Interviewer: The starting design is a nanobody of 126 residues against protein-L-isoaspartate O-methyltransferase from Notoacmeibacter.

The target: MMSEGFAAFALRARENGITDPALVSAFEKAGRDHFVDPAYRDAIWQPRSLPIKCGETLESPDQQIRILARLDLKPGLNVLEIGTGSGFTAAVIGAQAEKLISVERYRTLATAAAGQMKRLGFTHVSIRHGSAFDVLETGEGPFDRMIVWSSFSELPRNISNMMASGGIAVLAIGEPEQQQTVARLEKVGSRFERTDFATARMQPLAEEKALFL

The nanobody: QVQLVESGGGLVQAGGSLRLSCAASGRTSSLKVTGWFRQAQGKEREFVATITGDGIIVYYTNSVKGRFTISRDDATNTVYLQMNSLKPEDTAIYYCAASRKGIPNYRNFLSIVDYWGQGTQVTVSS

Predicted complex (target, then binder):
């Protein structure tokens, strides 16, 4: 039975041109109520962010689906997510991806998210406590899809090496503490073609594992 | 200080091709983005394409996507604009432009340009 909150969210997504039934179904089946403090359960589908542990937030579902729609998820893809947070978007991506590596700098959040993936039976989803830079050094990849829930003032120099041919990355570009542009980078040959499609106020990507363990 | 010198403009029939060059000299290591604008007679200067200093990211205005290709040669500090399938509405003065800043929003790129070339005329006859 579709909840009234989810139904309202799905209508808002449709009104904004987001009609991919697999993506909308993945949002429902992920069970967003499992990823928030029970105090906020009546607000989980409202177009607002919600607090989670470690001083972090769960982004509004409207922003999440807008961003994930441009990632063009399909079966059979190897996906990298930077910024697991509560794990909700990892659950959404995991419903569709062949393999997902999701990186979270806070141990508390990473542990909770990994528990949620186990509950969902998502053995193809790996929640990693660490930094995005560690994934680059381990040689994991190249990835078909990359989503970064943090901002860059400049793109990483080795982003091309991270992405498979024809791969798509979605990330925010702009200065910290300011409105950033959400960009889609599609790898064409050795280069990325960039398309800007949204705005965001994301925290900058942080080097945190070595500093906070 | 950076100097930008364009070349390769000219007269071409519709459907034809031209390749513009923008040679950069001076303190070019400070440049984060180089690109092309164009200005048709009686119109405002409009964005065409950009390439980042490392050559990795390109961006095109919608009207040229699929027809124009921007590229760079690091050895000569030269940025090229390969213009294929030219149309009469591509007729304009083409300007090379460069910035020491990254581009957070392409609608504002004009406002962050630090250096301009003199321009080169492209005329596409029907």
């Amino acid at each position: 039975m579709m909840s009234e909150g989810f139904a309202a969210f799905a209508l808002r997504a449709r009104e904004n041109g987001i009609t991919d039934p697999a993506l909308v179904s993945a949002f429902e089946k992920a069970g967003r109520d499992h990823f928030v403090d029970p105090a906020y359960r009546d607000a989980i589908w409202q177009p607002r962010s919600l607090p989670i542990k470690c001083g972090e937030t769960l982004e509004s579902p409207d922003q999440q689906i807008r961003i994930l729609a441009r990632l063009d998820l399909k079966p059979g893809l190897n996906v990298l997510e930077i910024g697991t947070g509560s794990g909700f978007t990892a659950a959404v991506i995991g419903a569709q991806a062949e393999k997902l590596i999701s990186v979270e700098r806070y141990r508390t959040l990473a542990t909770a998210a990994a528990g949620q993936m186990k509950r969902l039976g998502f053995t193809h989803v790996s929640i990693r406590h660490g930094s995005a830079f560690d994934v680059l050094e381990t040689g994991e990849g190249p990835f078909d899809r990359m989503i970064v829930w943090s901002s860059f003032s400049e793109l990483p120099r080795n982003i091309s090496n991270m992405m498979a041919s024809g791969g798509i990355a979605v990330l925010a570009i702009g200065e910290p503490e300011q409105q950033q542009t959400v960009a889609r980078l599609e790898k064409v040959g050795s280069r990325f073609e960039r398309t800007d499609f949204a705005t965001a106020r994301m925290q900058p990507l942080a080097e945190e594992k070595a500093l906070f363990l | 200080q950076v100097q930008l010198v364009e070349s390769g403009g000219g007269l071409v029939q519709a459907g034809g091709s031209l390749r513009l060059s923008c040679a950069a000299s001076g303190r070019t290591s400070s440049l984060k983005v180089t690109g092309w604008f164009r200005q048709a007679q009686g119109k405002e200067r409009e964005f065409v394409a950009t390439i980042t200093g490392d050559g990795i990211i390109v961006y095109y205005t919608n009207s040229v996507k699929g027809r124009f290709t921007i590229s760079r040669d690091d050895a000569t500090n030269t940025v090229y604009l390969q213009m294929n399938s030219l149309k009469p509405e591509d007729t304009a003065i083409y300007y090379c432009a460069a910035s020491r800043k990254g581009i957070p929003n392409y609608r504002n790129f004009l406002s962050i340009v630090d250096y301009w070339g003199q321009g080169t005329q492209v005329t596409v006859s029907s």

How does it sit?

Designer: Every structure and outcome here is a computed prediction, with nothing measured. Numbering is sequential along each chain and follows no antibody scheme.

The binder's CDR2 lies alongside a target strand, with I56 and V58 pairing their backbones with target F192 and R194. Between them, I57 rests against target L155, L185, F192 and R194. Binder I51 touches target R191, and the backbone of G55 hydrogen-bonds to it. From CDR3, the I103 backbone bonds to target R194 and the P104 backbone to T181 and R194. Binder Y59 and Y106 also lean on R194, while K32 in CDR1 forms a salt bridge with target E154.

Each trial is compared with the reference, the best design so far.

Interviewer: I'm worried I56V might wreck binding. Should I be?

Designer: Yes, binding is predicted to worsen. Besides pairing backbones with target F192, the isoleucine packs against it. Valine is a carbon shorter, and the variant cannot be placed reliably. Lost packing may be the reason, but that is an inference. The start remains the reference.

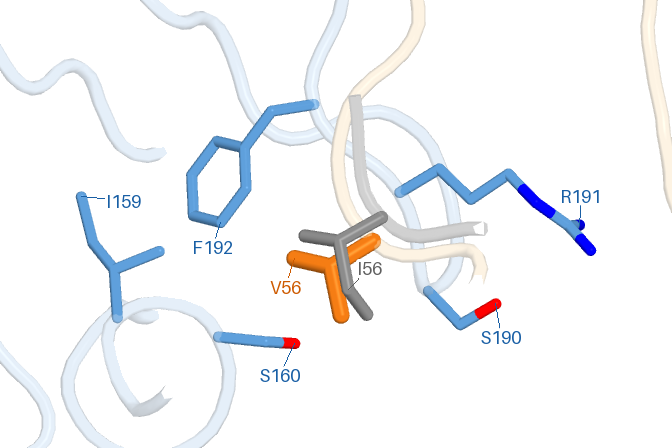
I56V, with the old side chain in gray, the new one in orange, and target residues including I159, R191 and F192 in blue. In every panel, a dashed line is a polar contact in that particular model; a bond that most other predictions lack is treated as absent in the text.

Interviewer: Would I51V+I56V hurt how this binder sticks to the target?

Designer: Yes, it's predicted to hurt. This also shortens the side chain lying against target R191, and again no dependable pose emerges. Since I56V already loses alone, the effect of I51V is unclear. Neither is kept.

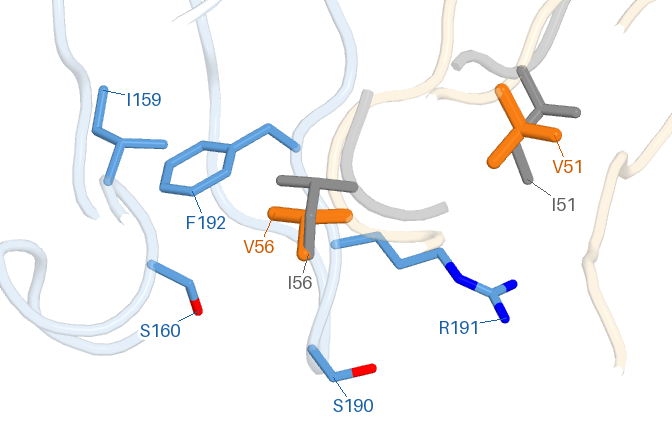
I51V+I56V, shown with target I159, S160, S190, R191 and F192.

Interviewer: Were the binder to carry I57M, how would it fare?

Designer: Likely on par with the reference. Methionine still reaches target L155, L185 and R194 but lets go of F192, and binder I103 loses its backbone bond to R194. A flexible hydrophobic side chain seems an adequate substitute on this largely greasy patch, but with no gain, I57 stays.

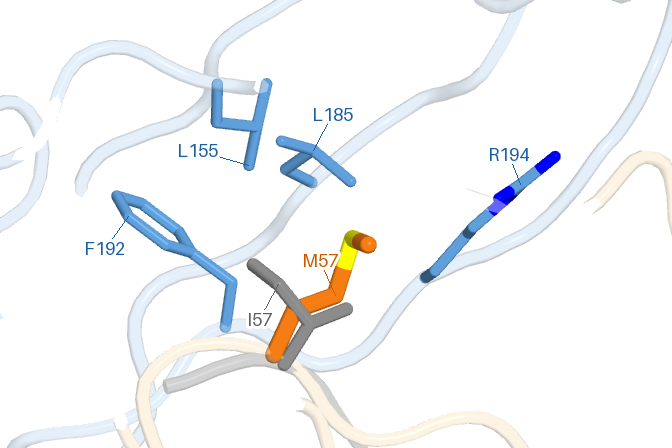
I57M among target L155, L185, F192 and R194.

Interviewer: Is the V58Y variant expected to keep, gain or lose binding?

Designer: It is expected to lose binding. Valine pairs its backbone with target F192 and R194 and rests its side chain on E193. With tyrosine, the binder's placement becomes uncertain. Valine branches close to the backbone, which suits a strand, and a large ring may fit this spot less well. V58 stays.

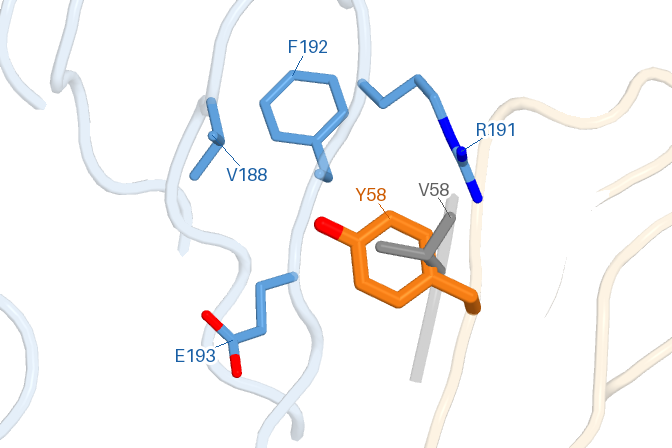
V58Y beside target V188, R191, F192 and E193.

Interviewer: Should I worry about P104A?

Designer: No, it is predicted to enhance binding greatly. Alanine keeps the backbone bonds to target T181 and R194 and adds a contact with I173, while binder Y59 now reaches target D196. Removing the proline ring may let CDR3 settle more comfortably, with a small methyl group beside the hydrophobic I173. This becomes the reference.

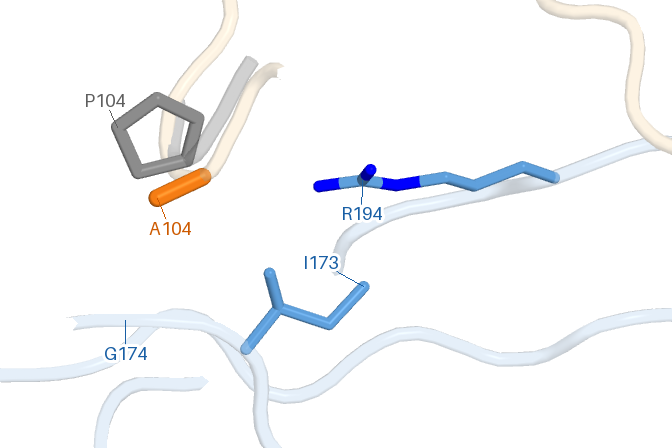
P104A with target I173, G174 and R194.

Interviewer: Would D54S hurt?

Designer: Yes, it's predicted to hurt badly. Binder D54, in CDR2, has no lasting contact with the target, yet the serine variant has no trustworthy pose, so the contacts don't explain it. Aspartate might support the CDR2 turn or offer a favorable charge near target R157. D54 is retained.

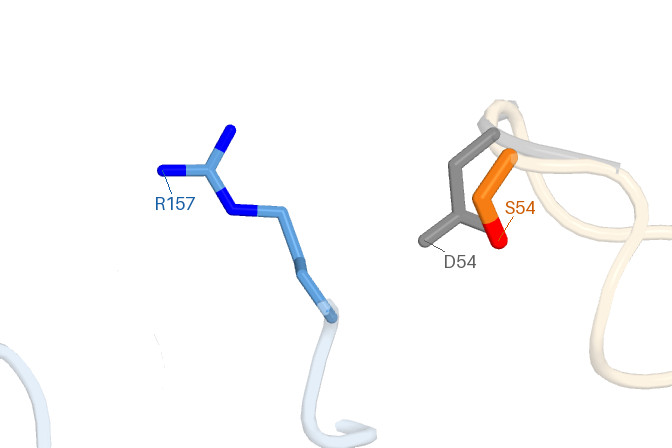
D54S laid onto the earlier design's pose, with target R157.

Interviewer: How would a binder carrying I103S fare?

Designer: Likely far worse than the reference. I103 bonds to target R194 through its backbone, which serine could also do, but the variant finds no convincing placement. Perhaps a branched, hydrophobic side chain helps hold CDR3 in shape. The change is dropped.

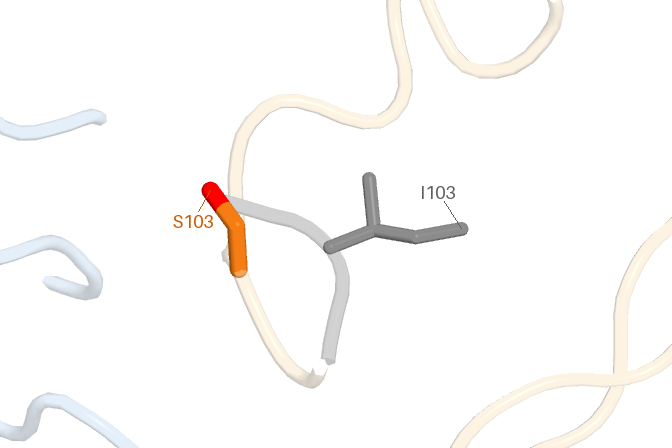
I103S, with no target residue near enough to be drawn.

Interviewer: Should we expect V58L to keep, gain or lose binding?

Designer: It is predicted to lose binding. Leucine preserves the backbone pairing with target F192 and R194 but gives up valine's contact with E193. It branches farther from the backbone, so I infer that shape matters here beyond being hydrophobic. Valine stays.

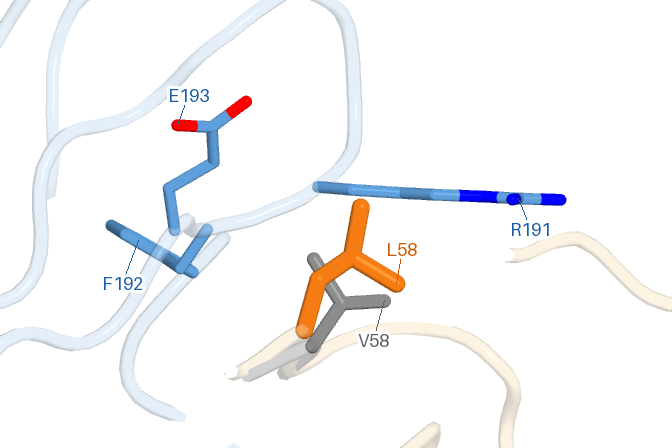
V58L next to target R191, F192 and E193.

Interviewer: I'm worried I57Y might damage binding. Should I be?

Designer: No, binding is predicted to improve. Tyrosine keeps the contacts with target L155, L185 and F192, leaves R194, and reaches P156 and I159. It also hydrogen-bonds to the P156 backbone. The ring plausibly covers more of the hydrophobic patch while its hydroxyl finds a polar partner, something neither isoleucine nor methionine offers. Elsewhere, binder I56 gains target R157 and binder Y59 loses a contact with T195. The reference is now I57Y+P104A.

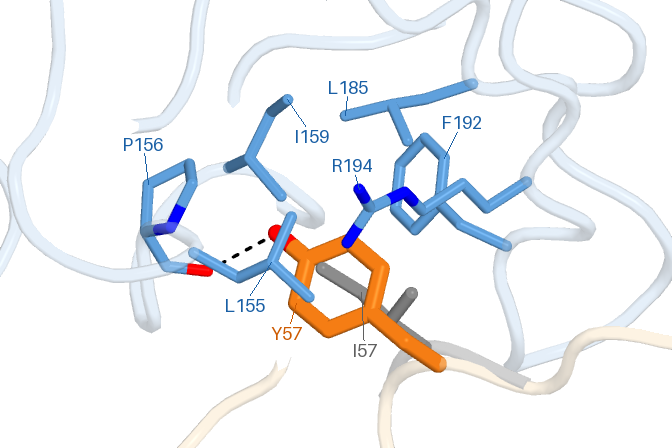
I57Y with target L155, P156, I159, L185, F192 and R194.

Interviewer: Would Y106W hurt how it sticks?

Designer: Yes, the predicted loss is large. In CDR3, tyrosine lies against target R194, whereas tryptophan contacts D196 instead. Binder Y59 loses D196, and framework residue Y60 picks up target E193. Aromatic rings often pack well against arginine, so the bigger ring may sacrifice a useful pairing while displacing Y59. Y106 stays.

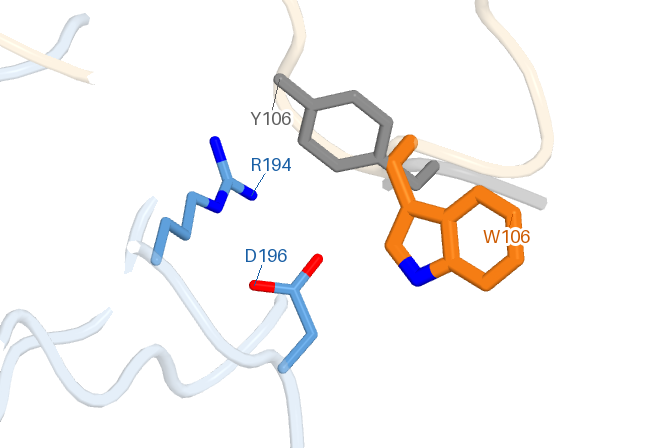
Y106W with target R194 and D196.

Interviewer: Were the binder to carry Y57I+K101R, how would it compare?

Designer: Likely worse than the reference. Isoleucine regains target R194 but gives up I159 and P156, hydrogen bond included. Binder I56 loses target R157, and Y59 recovers T195. Position 101 in CDR3 makes no consistent target contact as lysine or arginine. The earlier I57Y trial points to the lost tyrosine as the cause, though K101R is not tested alone. Neither is carried forward.

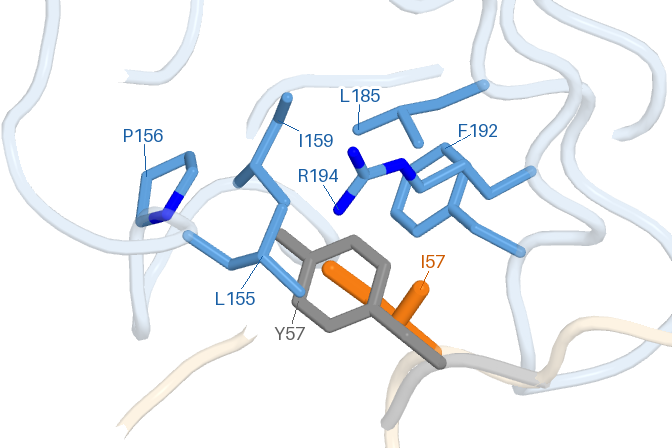
Y57I with target L155, P156, I159, L185, F192 and R194.

Interviewer: Is I56L+I103V expected to keep, gain or lose binding?

Designer: It is expected to gain. Leucine touches target R157 and F192 and pairs backbones with F192, just as isoleucine does. Valine keeps the backbone bond to target R194. The only addition is binder Y59 touching target T195, so the contacts explain little, and neither change can take the credit alone. Both join the reference.

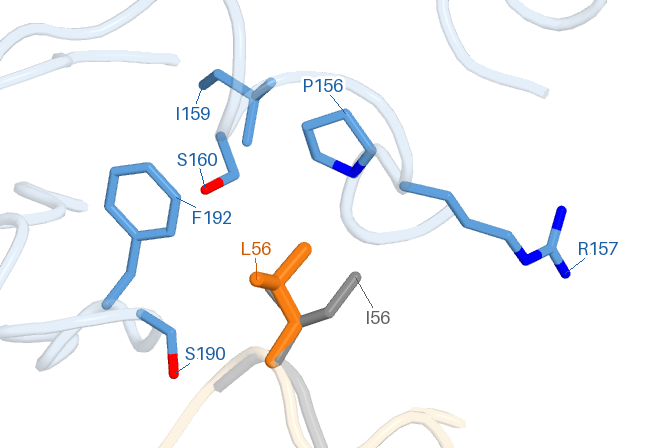
I56L with target residues including P156, R157, I159 and F192.

Interviewer: Should V58H worry me?

Designer: Yes, binding is predicted to worsen sharply. Histidine keeps the backbone pairing, but its side chain contacts target R191 in place of E193. The binder shifts, and its G55 loses the backbone bond to R191. Making room for the ring may disturb the neighboring turn. The reference stands.

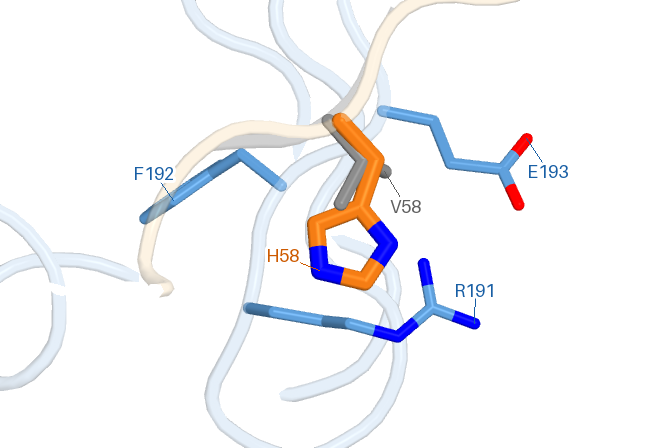
V58H beside target R191, F192 and E193.

Interviewer: Would V58Y hurt on the current reference?

Designer: Yes, it's predicted to hurt here too. This time there is a pose to read: tyrosine keeps the backbone pairing and the E193 contact, and also presses on target R191 and F192. Those contacts don't explain the loss, but they show that touching more of the target need not help. A preference for compact valine fits the leucine, histidine and tyrosine results alike, and it stays.

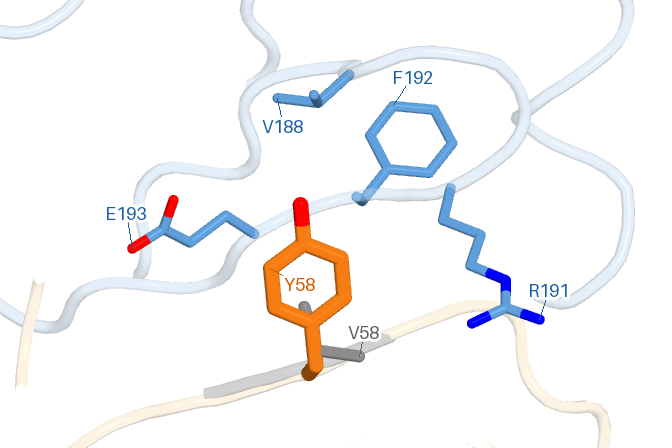
V58Y with target V188, R191, F192 and E193.

Interviewer: How would the binder fare with Y59S?

Designer: Likely worse than the reference. Tyrosine spreads across target R194, T195 and D196. Serine trades that for a hydrogen bond to the R194 backbone, and binder K65 gains one to target T195. These bonds apparently don't repay the loss of the ring's broad surface, so Y59 stays.

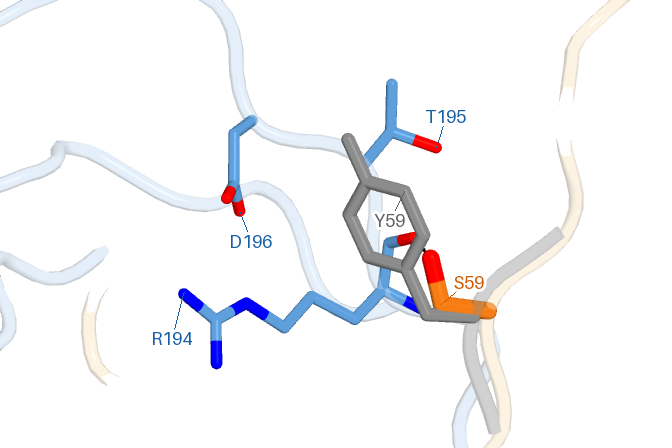
Y59S with target R194, T195 and D196.

Interviewer: Which design comes out best overall?

Designer: The one carrying I56L+Y57+I103V+P104A, where Y57 comes from I57Y. It is predicted to bind far better than the start, with moderate confidence in the modelled interface.

Its sequence: QVQLVESGGGLVQAGGSLRLSCAASGRTSSLKVTGWFRQAQGKEREFVATITGDGLYVYYTNSVKGRFTISRDDATNTVYLQMNSLKPEDTAIYYCAASRKGVANYRNFLSIVDYWGQGTQVTVSS

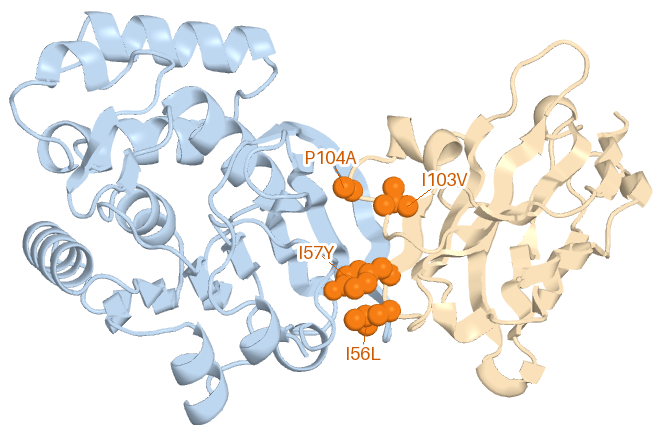
The whole final complex, with the target in pale blue, the binder in pale orange and the side chains that differ from the start as orange spheres.

Interviewer: So what does this target want from a binder?

Designer: The predictions favor a CDR2 that pairs its backbone with the target strand at F192 and R194, with a particular side chain at each step. Binder position 57 does best as tyrosine, covering the patch of target L155, L185 and F192 and bonding to the P156 backbone. Position 58 favors compact valine against target E193. Tyrosines at 59 and 106 both lie against target R194, with Y59 extending over T195 and D196.

In CDR3, the predictions favor alanine at 104, beside target I173, with the backbone bonds to T181 and R194 intact. Binder positions 56 and 103 suit hydrophobic side chains, though leucine and valine there are supported only as a pair.

They argue against larger residues at 58, valine at 56, tryptophan at 106, and serine at 54, 59 or 103. Positions 54 and 103 carry a wider lesson: a side chain with no steady hold on the target is not necessarily free to change.